Nanobody design against kynurenine formamidase

The target is kynurenine formamidase from Desulfovibrionaceae: MQTIDLSHTIRTGMPVFPGDETPNVRRTHFVKKHGFAQTALTLTTHAGTHVDAAAHLFLDAPTLDGLGPDNFTGWGAVLDLTALTTPLIDQPALASLADIDSLDFALLHTGWDRHWNTDRYYRDFPTLTQTAARFLAGLGLKGVGVDTPSPDPVDSHDLPAHRILFDHGLTIVENLTRLGDLPSESFIFCCLPLKIADGEASPCRAVGIAL

The starting nanobody, numbered sequentially like the target: EVQLVESGGGLVQPGGSLRLSCAASGRLEFVIILAWFRQAPGQEREFVAGITWWSGEELYADSVRGRFTNSRDNSKNTLYLQMNSLRAEDTAVYYCAAIERLRRKGRITKEDVAYWGQGTLVTVSS

Modelled complex:
């Protein structure tokens, strides 16, 4: 069993979605002084690699702490989109996903994570067309993962890809990394959130598990 | 723990109209689609129409598109099916259904349904 870490490190000063508060990671206790180490965290639920629930956009929709852990584990497949020449991920690029039986998580490998920790990361990243989002929503998935800040453009007001995916019961995992290290065969994907009361999103330690 | 109660079935002549209602109650936060299915004698339950719970997107089987209109009253958690231009082949027991997860690719089927109503009979006959 090999576990592949698909997560970015959370650190003070790391990139955040435009307009979000930046994380603060502050050591409060030290082994040399206190006999133990302790760290205080201040971060939004959308910091770093994280999972979104429908409560992000829809009043009274399920929050992460109301969803059982089976919603955040399952069979994954990675789709290599690194040859994409446009900023739009349209349905034809996703078509092979329909051939996979018993798929729970579709992970879209754009390679955009190469821009992590730069201003470029939040500009002109690949996003889903509405047709692509509807195609994914029809595959019986538990969720969709991206190695970009969002499946919608940064300046989107309506978040149509988010809404389509949530409307069909999917969660969304954003800011993934190392999707190219995943096996082409099947693997288990895990994106378990922190159990935060009424959480519309949560940082997660996203992993792929090759059996 | 979702309860679905249908009403509005009856006898109608070909070309006529009928309006079905489905009152939903209980734990609705996990419902993603509220739908109508129907079962003709000797047939399996088949999807007719539905509405996505959060966005209100309307879904229709090809056999009813343009003749049936479904709608929802959010204040009462009630799904309606307006059936127009009825044909003899529309004769069936109509069931309200709540879907919490789409389990397989493709069309919505009875296997996707988490909760069923008891059904209401629609008869289209001269």
């Amino acid at each position: 069993m090999q576990t592949i870490d698909l997560s970015h490190t959370i650190r003070t000063g790391m990139p955040v979605f435009p307009g979000d508060e930046t994380p603060n990671v502050r050591r409060t206790h030290f082994v040399k002084k206190h006999g133990f180490a302790q760290t205080a965290l201040t971060l939004t639920t959308h910091a770093g690699t994280h999972v979104d629930a429908a409560a992000h956009l829809f009043l009274d929709a399920p929050t992460l702490d109301g969803l059982g852990p089976d919603n955040f584990t399952g069979w994954g497949a990675v789709l290599d989109l690194t040859a994409l020449t446009t900023p739009l991920i349209d349905q034809p690029a996703l078509a092979s996903l329909a051939d996979i039986d018993s798929l729970d998580f579709a992970l879209l490998h754009t390679g955009w994570d190469r821009h992590w920790n730069t201003d470029r990361y939040y500009r002109d990243f690949p996003t889903l067309t509405q047709t692509a989002a509807r195609f994914l929503a029809g595959l019986g998935l538990k969720g969709v993962g991206v190695d970009t800040p969002s499946p919608d453009p940064v300046d989107s007001h309506d978040l149509p890809a988010h809404r389509i995916l949530f409307d069909h019961g999917l969660t969304i995992v954003e800011n993934l990394t190392r999707l190219g290290d995943l096996p082409s065969e099947s693997f288990i994907f895990c994106c378990l959130p922190l159990k935060i009361a009424d959480g519309e999103a949560s940082p997660c330690r996203a992993v792929g598990i090759a059996l | 723990e979702v309860q679905l109660v249908e009403s509005g079935g009856g006898l109608v002549q070909p070309g006529g109209s009928l309006r079905l209602s489905c009152a939903a109650s209980g734990r609705l936060e996990f419902v993603i689609i509220l739908a109508w299915f129907r079962q003709a004698p000797g047939q399996e339950r088949e999807f007719v129409a539905g509405i996505t719970w959060w966005s209100g997107e309307e879904l229709y089987a090809d056999s009813v598109r343009g003749r049936f209109t479904n709608s929802r009253d959010n204040s009462k958690n009630t799904l309606y099916l307006q059936m127009n231009s009825l044909r003899a082949e529309d004769t069936a027991v109509y069931y309200c259904a709540a879907i919490e997860r789409l389990r397989r690719k493709g069309r919505i089927t009875k296997e996707d349904v988490a909760y069923w109503g008891q059904g209401t009979l629609v008869t289209v006959s001269s």

All structures and binding effects here are computed, and none is measured.

Problem: The starting nanobody is the first template, the design a mutant must beat. What does G to S at position 106, in its CDR3, do?

Solution: Computed binding goes down sharply. G106 only grazes target G138, and the mutant cannot be placed reliably. The spot may lack room for a side chain, or the loop may need glycine's flexibility.

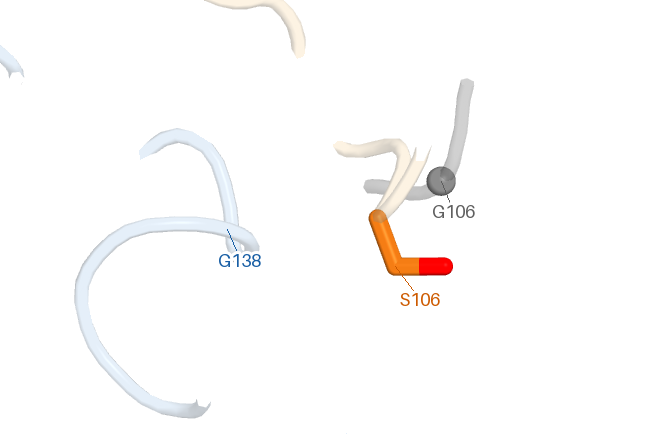
G to S at position 106 near target G138, with the old side chain gray, the new one orange and target residues blue. Dashes in these pictures mark polar contacts in a single prediction; the text follows the consensus of the predictions, so the two can differ.

Problem: What follows from W to N at position 54, in CDR2?

Solution: The mutant is predicted to bind more weakly. W54 lies against target loop residues F58, D60 and A61, and its backbone hydrogen-bonds to target D167. No dependable pose emerges with asparagine, which is probably too small and polar to replace the ring.

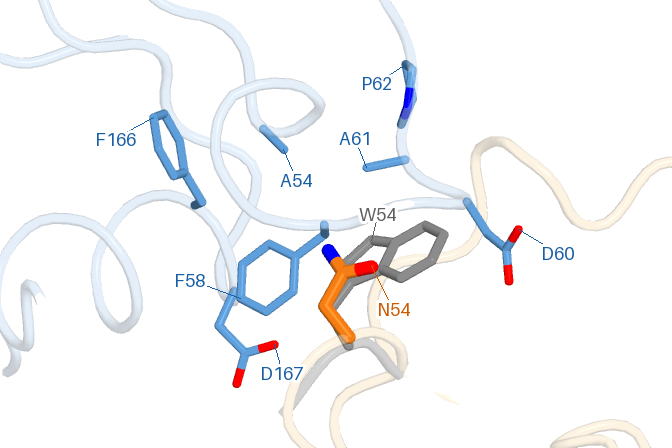
W to N at position 54, with target F58, D60, A61 and D167.

Problem: How does L to K at position 102, in CDR3, fare?

Solution: It is predicted to be advantageous, and this mutant becomes the template. Leucine brushes target A137, G140 and H168, while lysine brushes only G140, and binder S55 now rests on target F58. These contacts explain little, though lysine may suit a largely exposed position better.

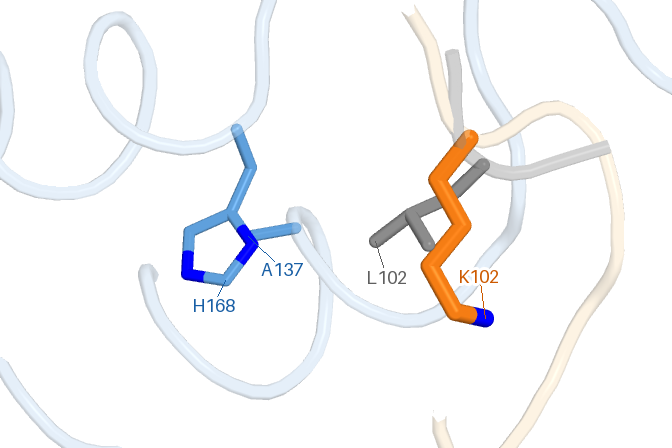
L to K at position 102, with target A137 and H168.

Problem: What happens with K to I at position 105, also in CDR3?

Solution: The edit is expected to reduce affinity greatly. K105 hydrogen-bonds to the backbone of target A98 and I100 and leans on L139. Isoleucine has no side-chain donor for those bonds, which may be why the mutant finds no reliable pose.

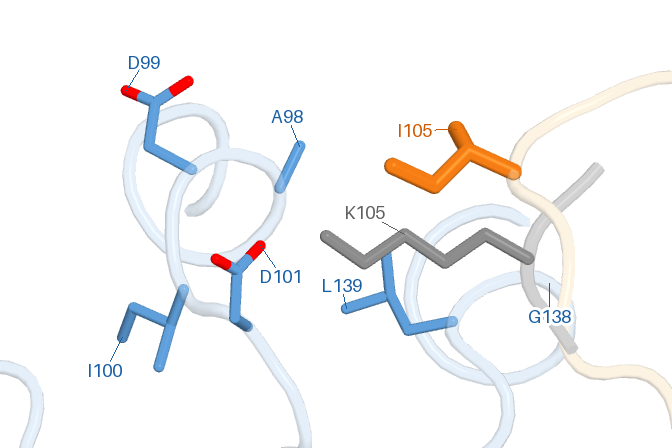
K to I at position 105, with target A98, I100, D101 and L139.

Problem: What is the effect of T to N at position 52, in CDR2?

Solution: It is predicted to be very damaging. T52 both hydrogen-bonds to and presses against D167, on a target helix, whereas the mutant's placement is uncertain. Asparagine can also donate hydrogen bonds, so threonine's reach and shape seem to matter.

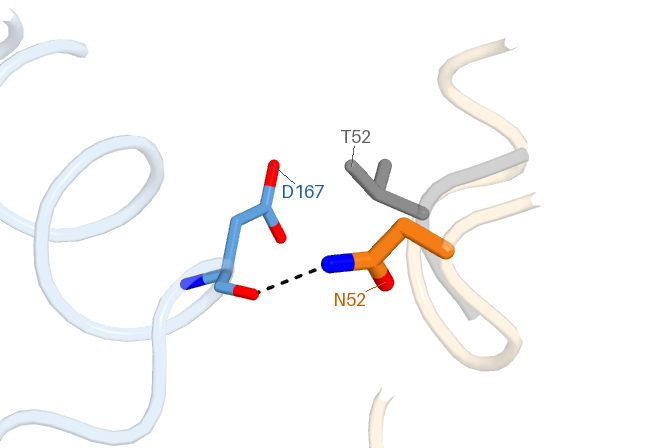
T to N at position 52, with target D167.

Problem: What comes of pairing W to N at position 54 with R to H at position 103, in CDR3?

Solution: Computed binding goes down. N54 keeps target F58 but gives up D60, A61 and P62. R103 hydrogen-bonds to the backbone of target L141 and touches K142, while the shorter H103 just skims G140. The edit at 54 is already unfavorable alone on the earlier template, so histidine's share is unclear.

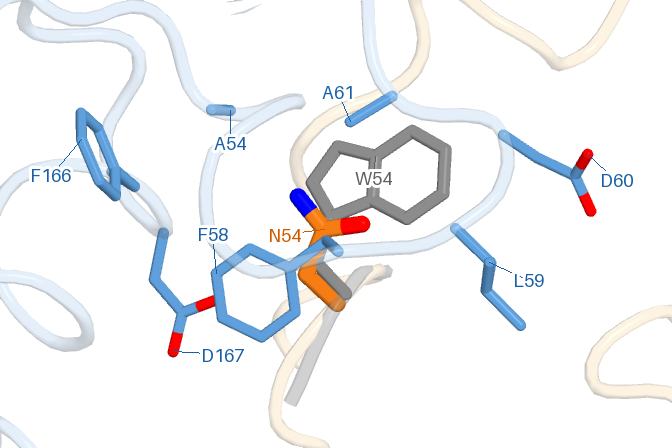
W to N at position 54, with target F58, D60, A61 and D167.

Problem: What does E to F at position 29, in CDR1, do?

Solution: It is predicted to be tolerated, with no clear change, and the template stays. E29 hardly meets target D60 and P62, whereas F29 sits against P62. Aromatic rings often pair well with proline, but this contact brings no evident gain.

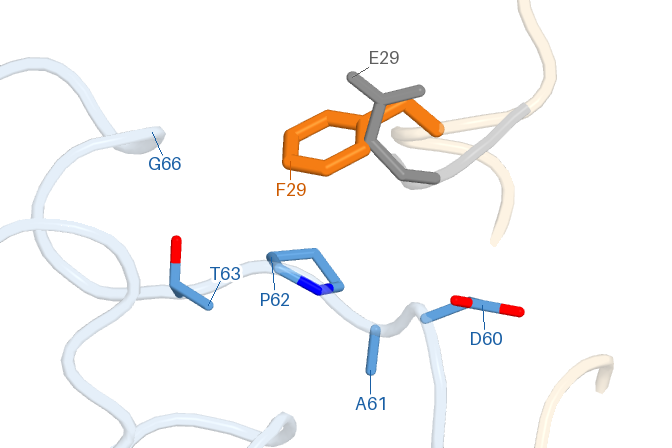
E to F at position 29, with target D60, A61 and P62.

Problem: How does a mutant fare with I to E at position 32, in CDR1, and S to G at position 55, in CDR2?

Solution: It is predicted to bind far more weakly, with no trustworthy pose. In the template, I32 contacts target H168, and S55 touches F58 and hydrogen-bonds to D167 through both backbone and side chain. Glutamate may be repelled by D167, and glycine removes a contacting side chain, but the effects cannot be separated.

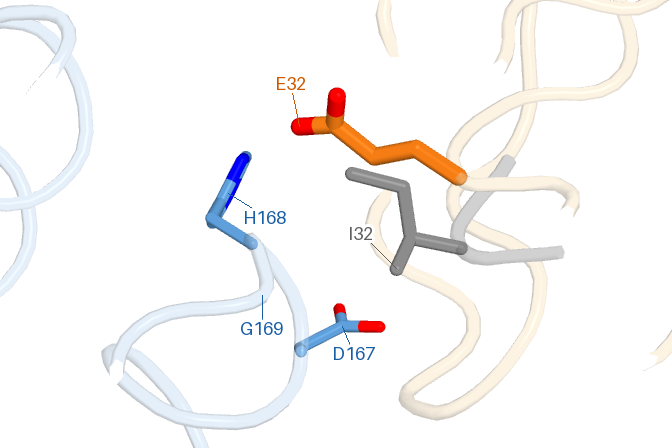
I to E at position 32, with target D167, H168 and G169.

Problem: What about W to M at position 54 together with S to P at position 55?

Solution: Computed binding goes down steeply, and the pose is left unresolved. Methionine lacks the flat ring that covers target F58, D60, A61 and P62, and proline lacks a backbone NH to offer target D167. Either edit, or both, could be responsible.

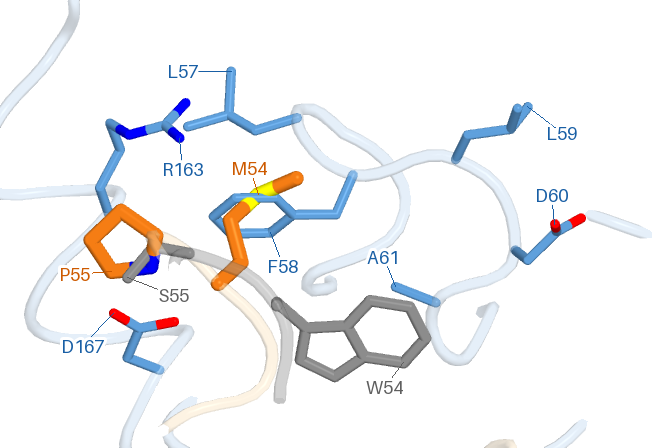
W to M at position 54 and S to P at position 55, laid onto the template's pose, with target F58, D60, A61 and D167.

Problem: What follows from E to T at position 29?

Solution: The edit is expected to enhance affinity and is carried forward. T29 settles against target P62, which glutamate only grazes. Phenylalanine also reaches P62 and removes a negative charge near target D60 without a gain, so threonine's small size or hydroxyl may make the difference.

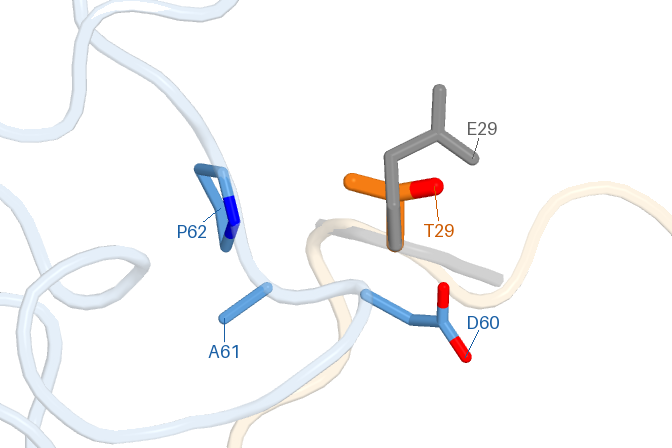
E to T at position 29, with target D60, A61 and P62.

Problem: What is the effect of S to N at position 55?

Solution: The mutant is predicted to bind much more weakly and has no reliable pose. Serine fits against target F58 while hydrogen-bonding to D167. The larger amide perhaps cannot reproduce that geometry and is too polar to sit comfortably by F58.

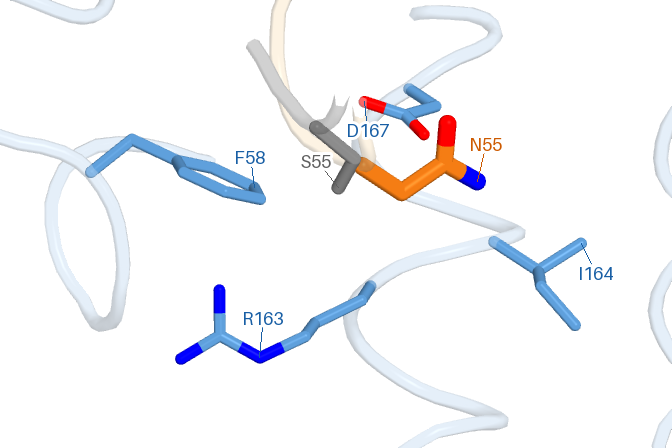
S to N at position 55, laid onto the template's pose, with target F58, R163, I164 and D167.

Problem: What happens with F to S at position 30, in CDR1?

Solution: It is predicted to be damaging. F30 covers target P62, G66 and L67, while S30 makes no lasting contact, and binder T29 loses P62 too. This largely nonpolar patch appears to need a sizeable hydrophobic partner.

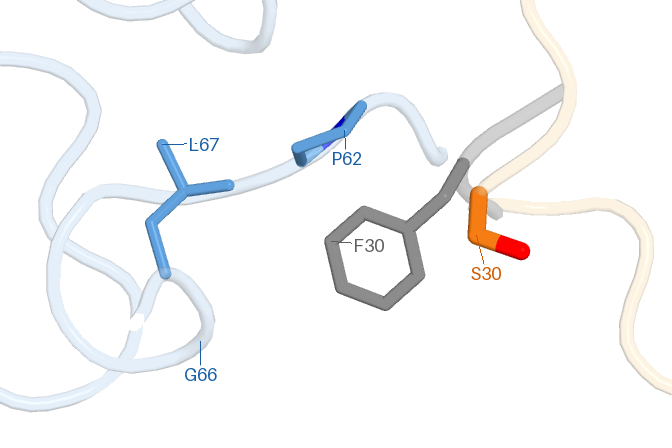
F to S at position 30, with target P62, G66 and L67.

Problem: How does S to Y at position 55 fare?

Solution: Computed binding goes down. Y55 reaches target R163, I164 and D167 and keeps the backbone bond to D167, but loses F58 and serine's side-chain bond. Binder W54 and R101 gain hydrogen bonds to target D167 and N71 respectively, while W54 leaves target P62 and binder G106 loses its backbone bond to target G138. The ring may be too bulky to fit well.

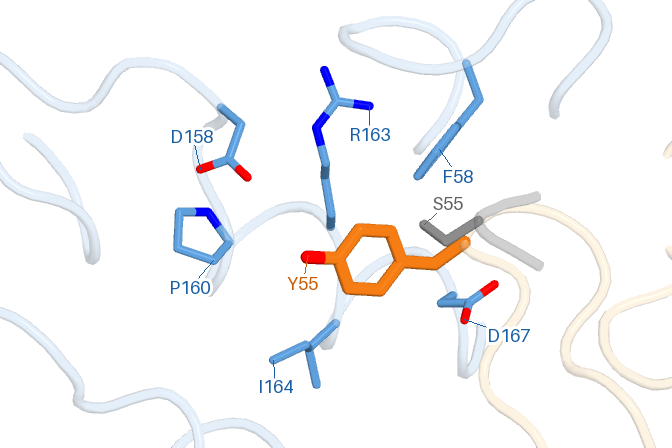
S to Y at position 55, with target F58, R163, I164 and D167.

Problem: What does W to V at position 54 do?

Solution: It is expected to reduce affinity severely, and no convincing pose remains. Valine is hydrophobic but presumably too short to span target F58, D60, A61 and P62 as tryptophan does. As with asparagine, the missing broad surface is the likely cause.

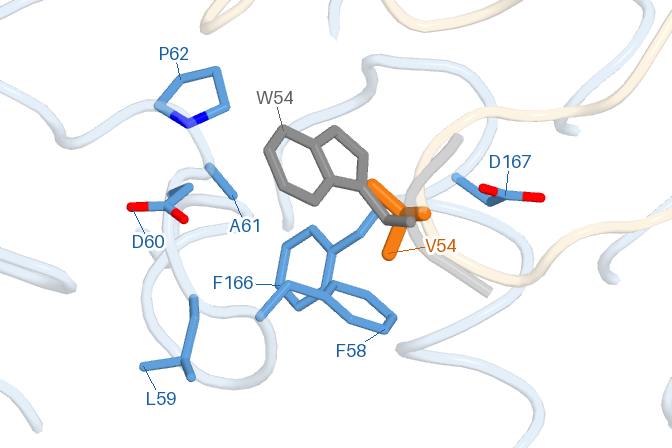
W to V at position 54, with target F58, D60, A61 and P62.

Problem: What comes of S to L at position 55?

Solution: The mutant is predicted to bind more tightly and becomes the template. L55 gives up serine's side-chain bond but keeps target F58 and the backbone bond to D167, while nestling against R163, I164 and D167. Binder W54 trades target P62 for contact and a backbone bond with D167, and binder G106 loses its bond to target G138. Tyrosine causes similar shifts but misses F58, so leucine probably succeeds by fitting between that loop residue and the helix.

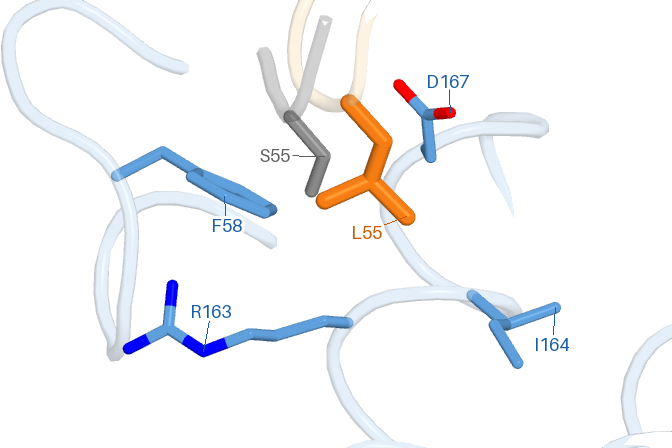
S to L at position 55, with target F58, R163, I164 and D167.

Problem: What is the effect of W to R at position 53, in CDR2?

Solution: Computed binding stays about level, so the template is kept. W53 scarcely reaches target D167, whereas R53 forms a salt bridge with D60 and hydrogen-bonds to its backbone. Binder T29 and R101 gain bonds to target D60 and N71 respectively, and binder W54 shifts from D60 to P62. The cost of stripping water from the charges may offset the new bonds.

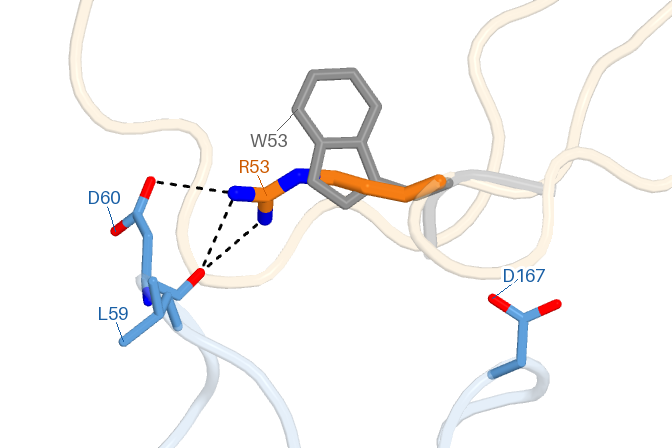
W to R at position 53, with target L59, D60 and D167.

Problem: What follows from I to Y at position 32?

Solution: The edit is predicted to be damaging. Both side chains lie against target H168. Binder R101 gains bonds to target N71 and G169, binder W54 moves from target D60 to P62, and binder K105 loses a salt bridge with target D101. These mixed changes give no clear cause, though the larger ring may displace its neighbors.

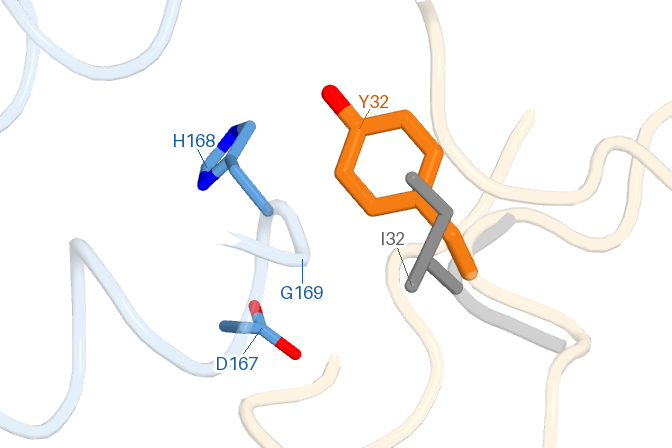
I to Y at position 32, with target D167, H168 and G169.

Problem: How does I to T at position 32 fare together with W to R at position 53?

Solution: Computed binding goes up, and both edits are carried forward. T32 keeps target H168 and adds D167, while R53 again pairs with D60. Binder T29 bonds to D60, and binder W54 exchanges D60 for P62 and F166. Binder R103 loses target K142, and binder K105 loses its bond to target I100. Since R53 alone changes little, the gain seems to need the compact threonine, by itself or in concert with arginine.

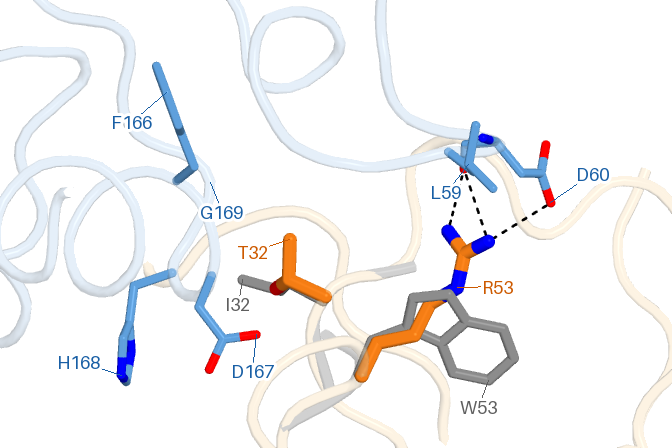
I to T at position 32 and W to R at position 53, with target D60, D167 and H168.

That mutant is the best design overall, carrying T29, T32, R53, L55 and K102. It is predicted to bind far more tightly than the start, with a confidently modelled interface.

Its sequence is: EVQLVESGGGLVQPGGSLRLSCAASGRLTFVTILAWFRQAPGQEREFVAGITRWLGEELYADSVRGRFTNSRDNSKNTLYLQMNSLRAEDTAVYYCAAIERKRRKGRITKEDVAYWGQGTLVTVSS

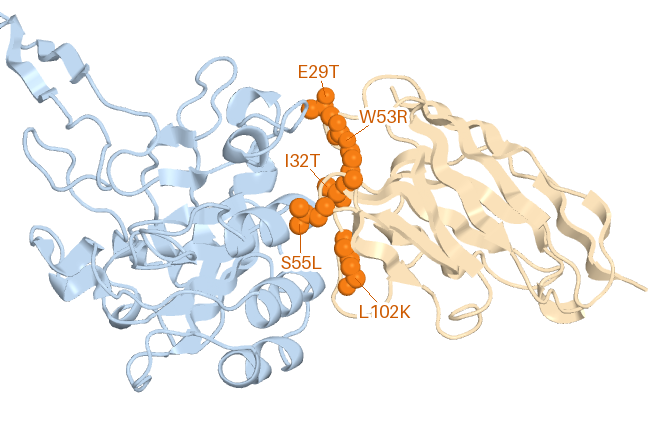
The final complex, with the target pale blue, the binder pale orange and the side chains that differ from the start as orange spheres.

The predictions favor a binder whose CDR2 grips target D167 and the loop from F58 to P62. That calls for threonine's hydroxyl at binder position 52, tryptophan's broad ring at 54, and a medium-sized hydrophobic leucine at 55, with the backbone at 54 and 55 free to bond to D167. Arginine at 53 complements target D60 but is neutral alone.

In CDR1, they favor phenylalanine at 30 over target P62, G66 and L67, flanked by small threonines at 29 and 32, the latter tested only with R53. In CDR3, long basic side chains suit the target's exposed backbone: in the final model, binder R101 bonds to target G140 and L141, K102 to G138, and K105 to A98, with a salt bridge to D101.

The edits to avoid, by these predictions, are smaller side chains at binder positions 30 and 54, asparagine at 52 or 55, tyrosine at 32 or 55, isoleucine at 105 and serine at 106. Glutamate at 32 and glycine or proline at 55 are suspect, but appear only alongside other edits.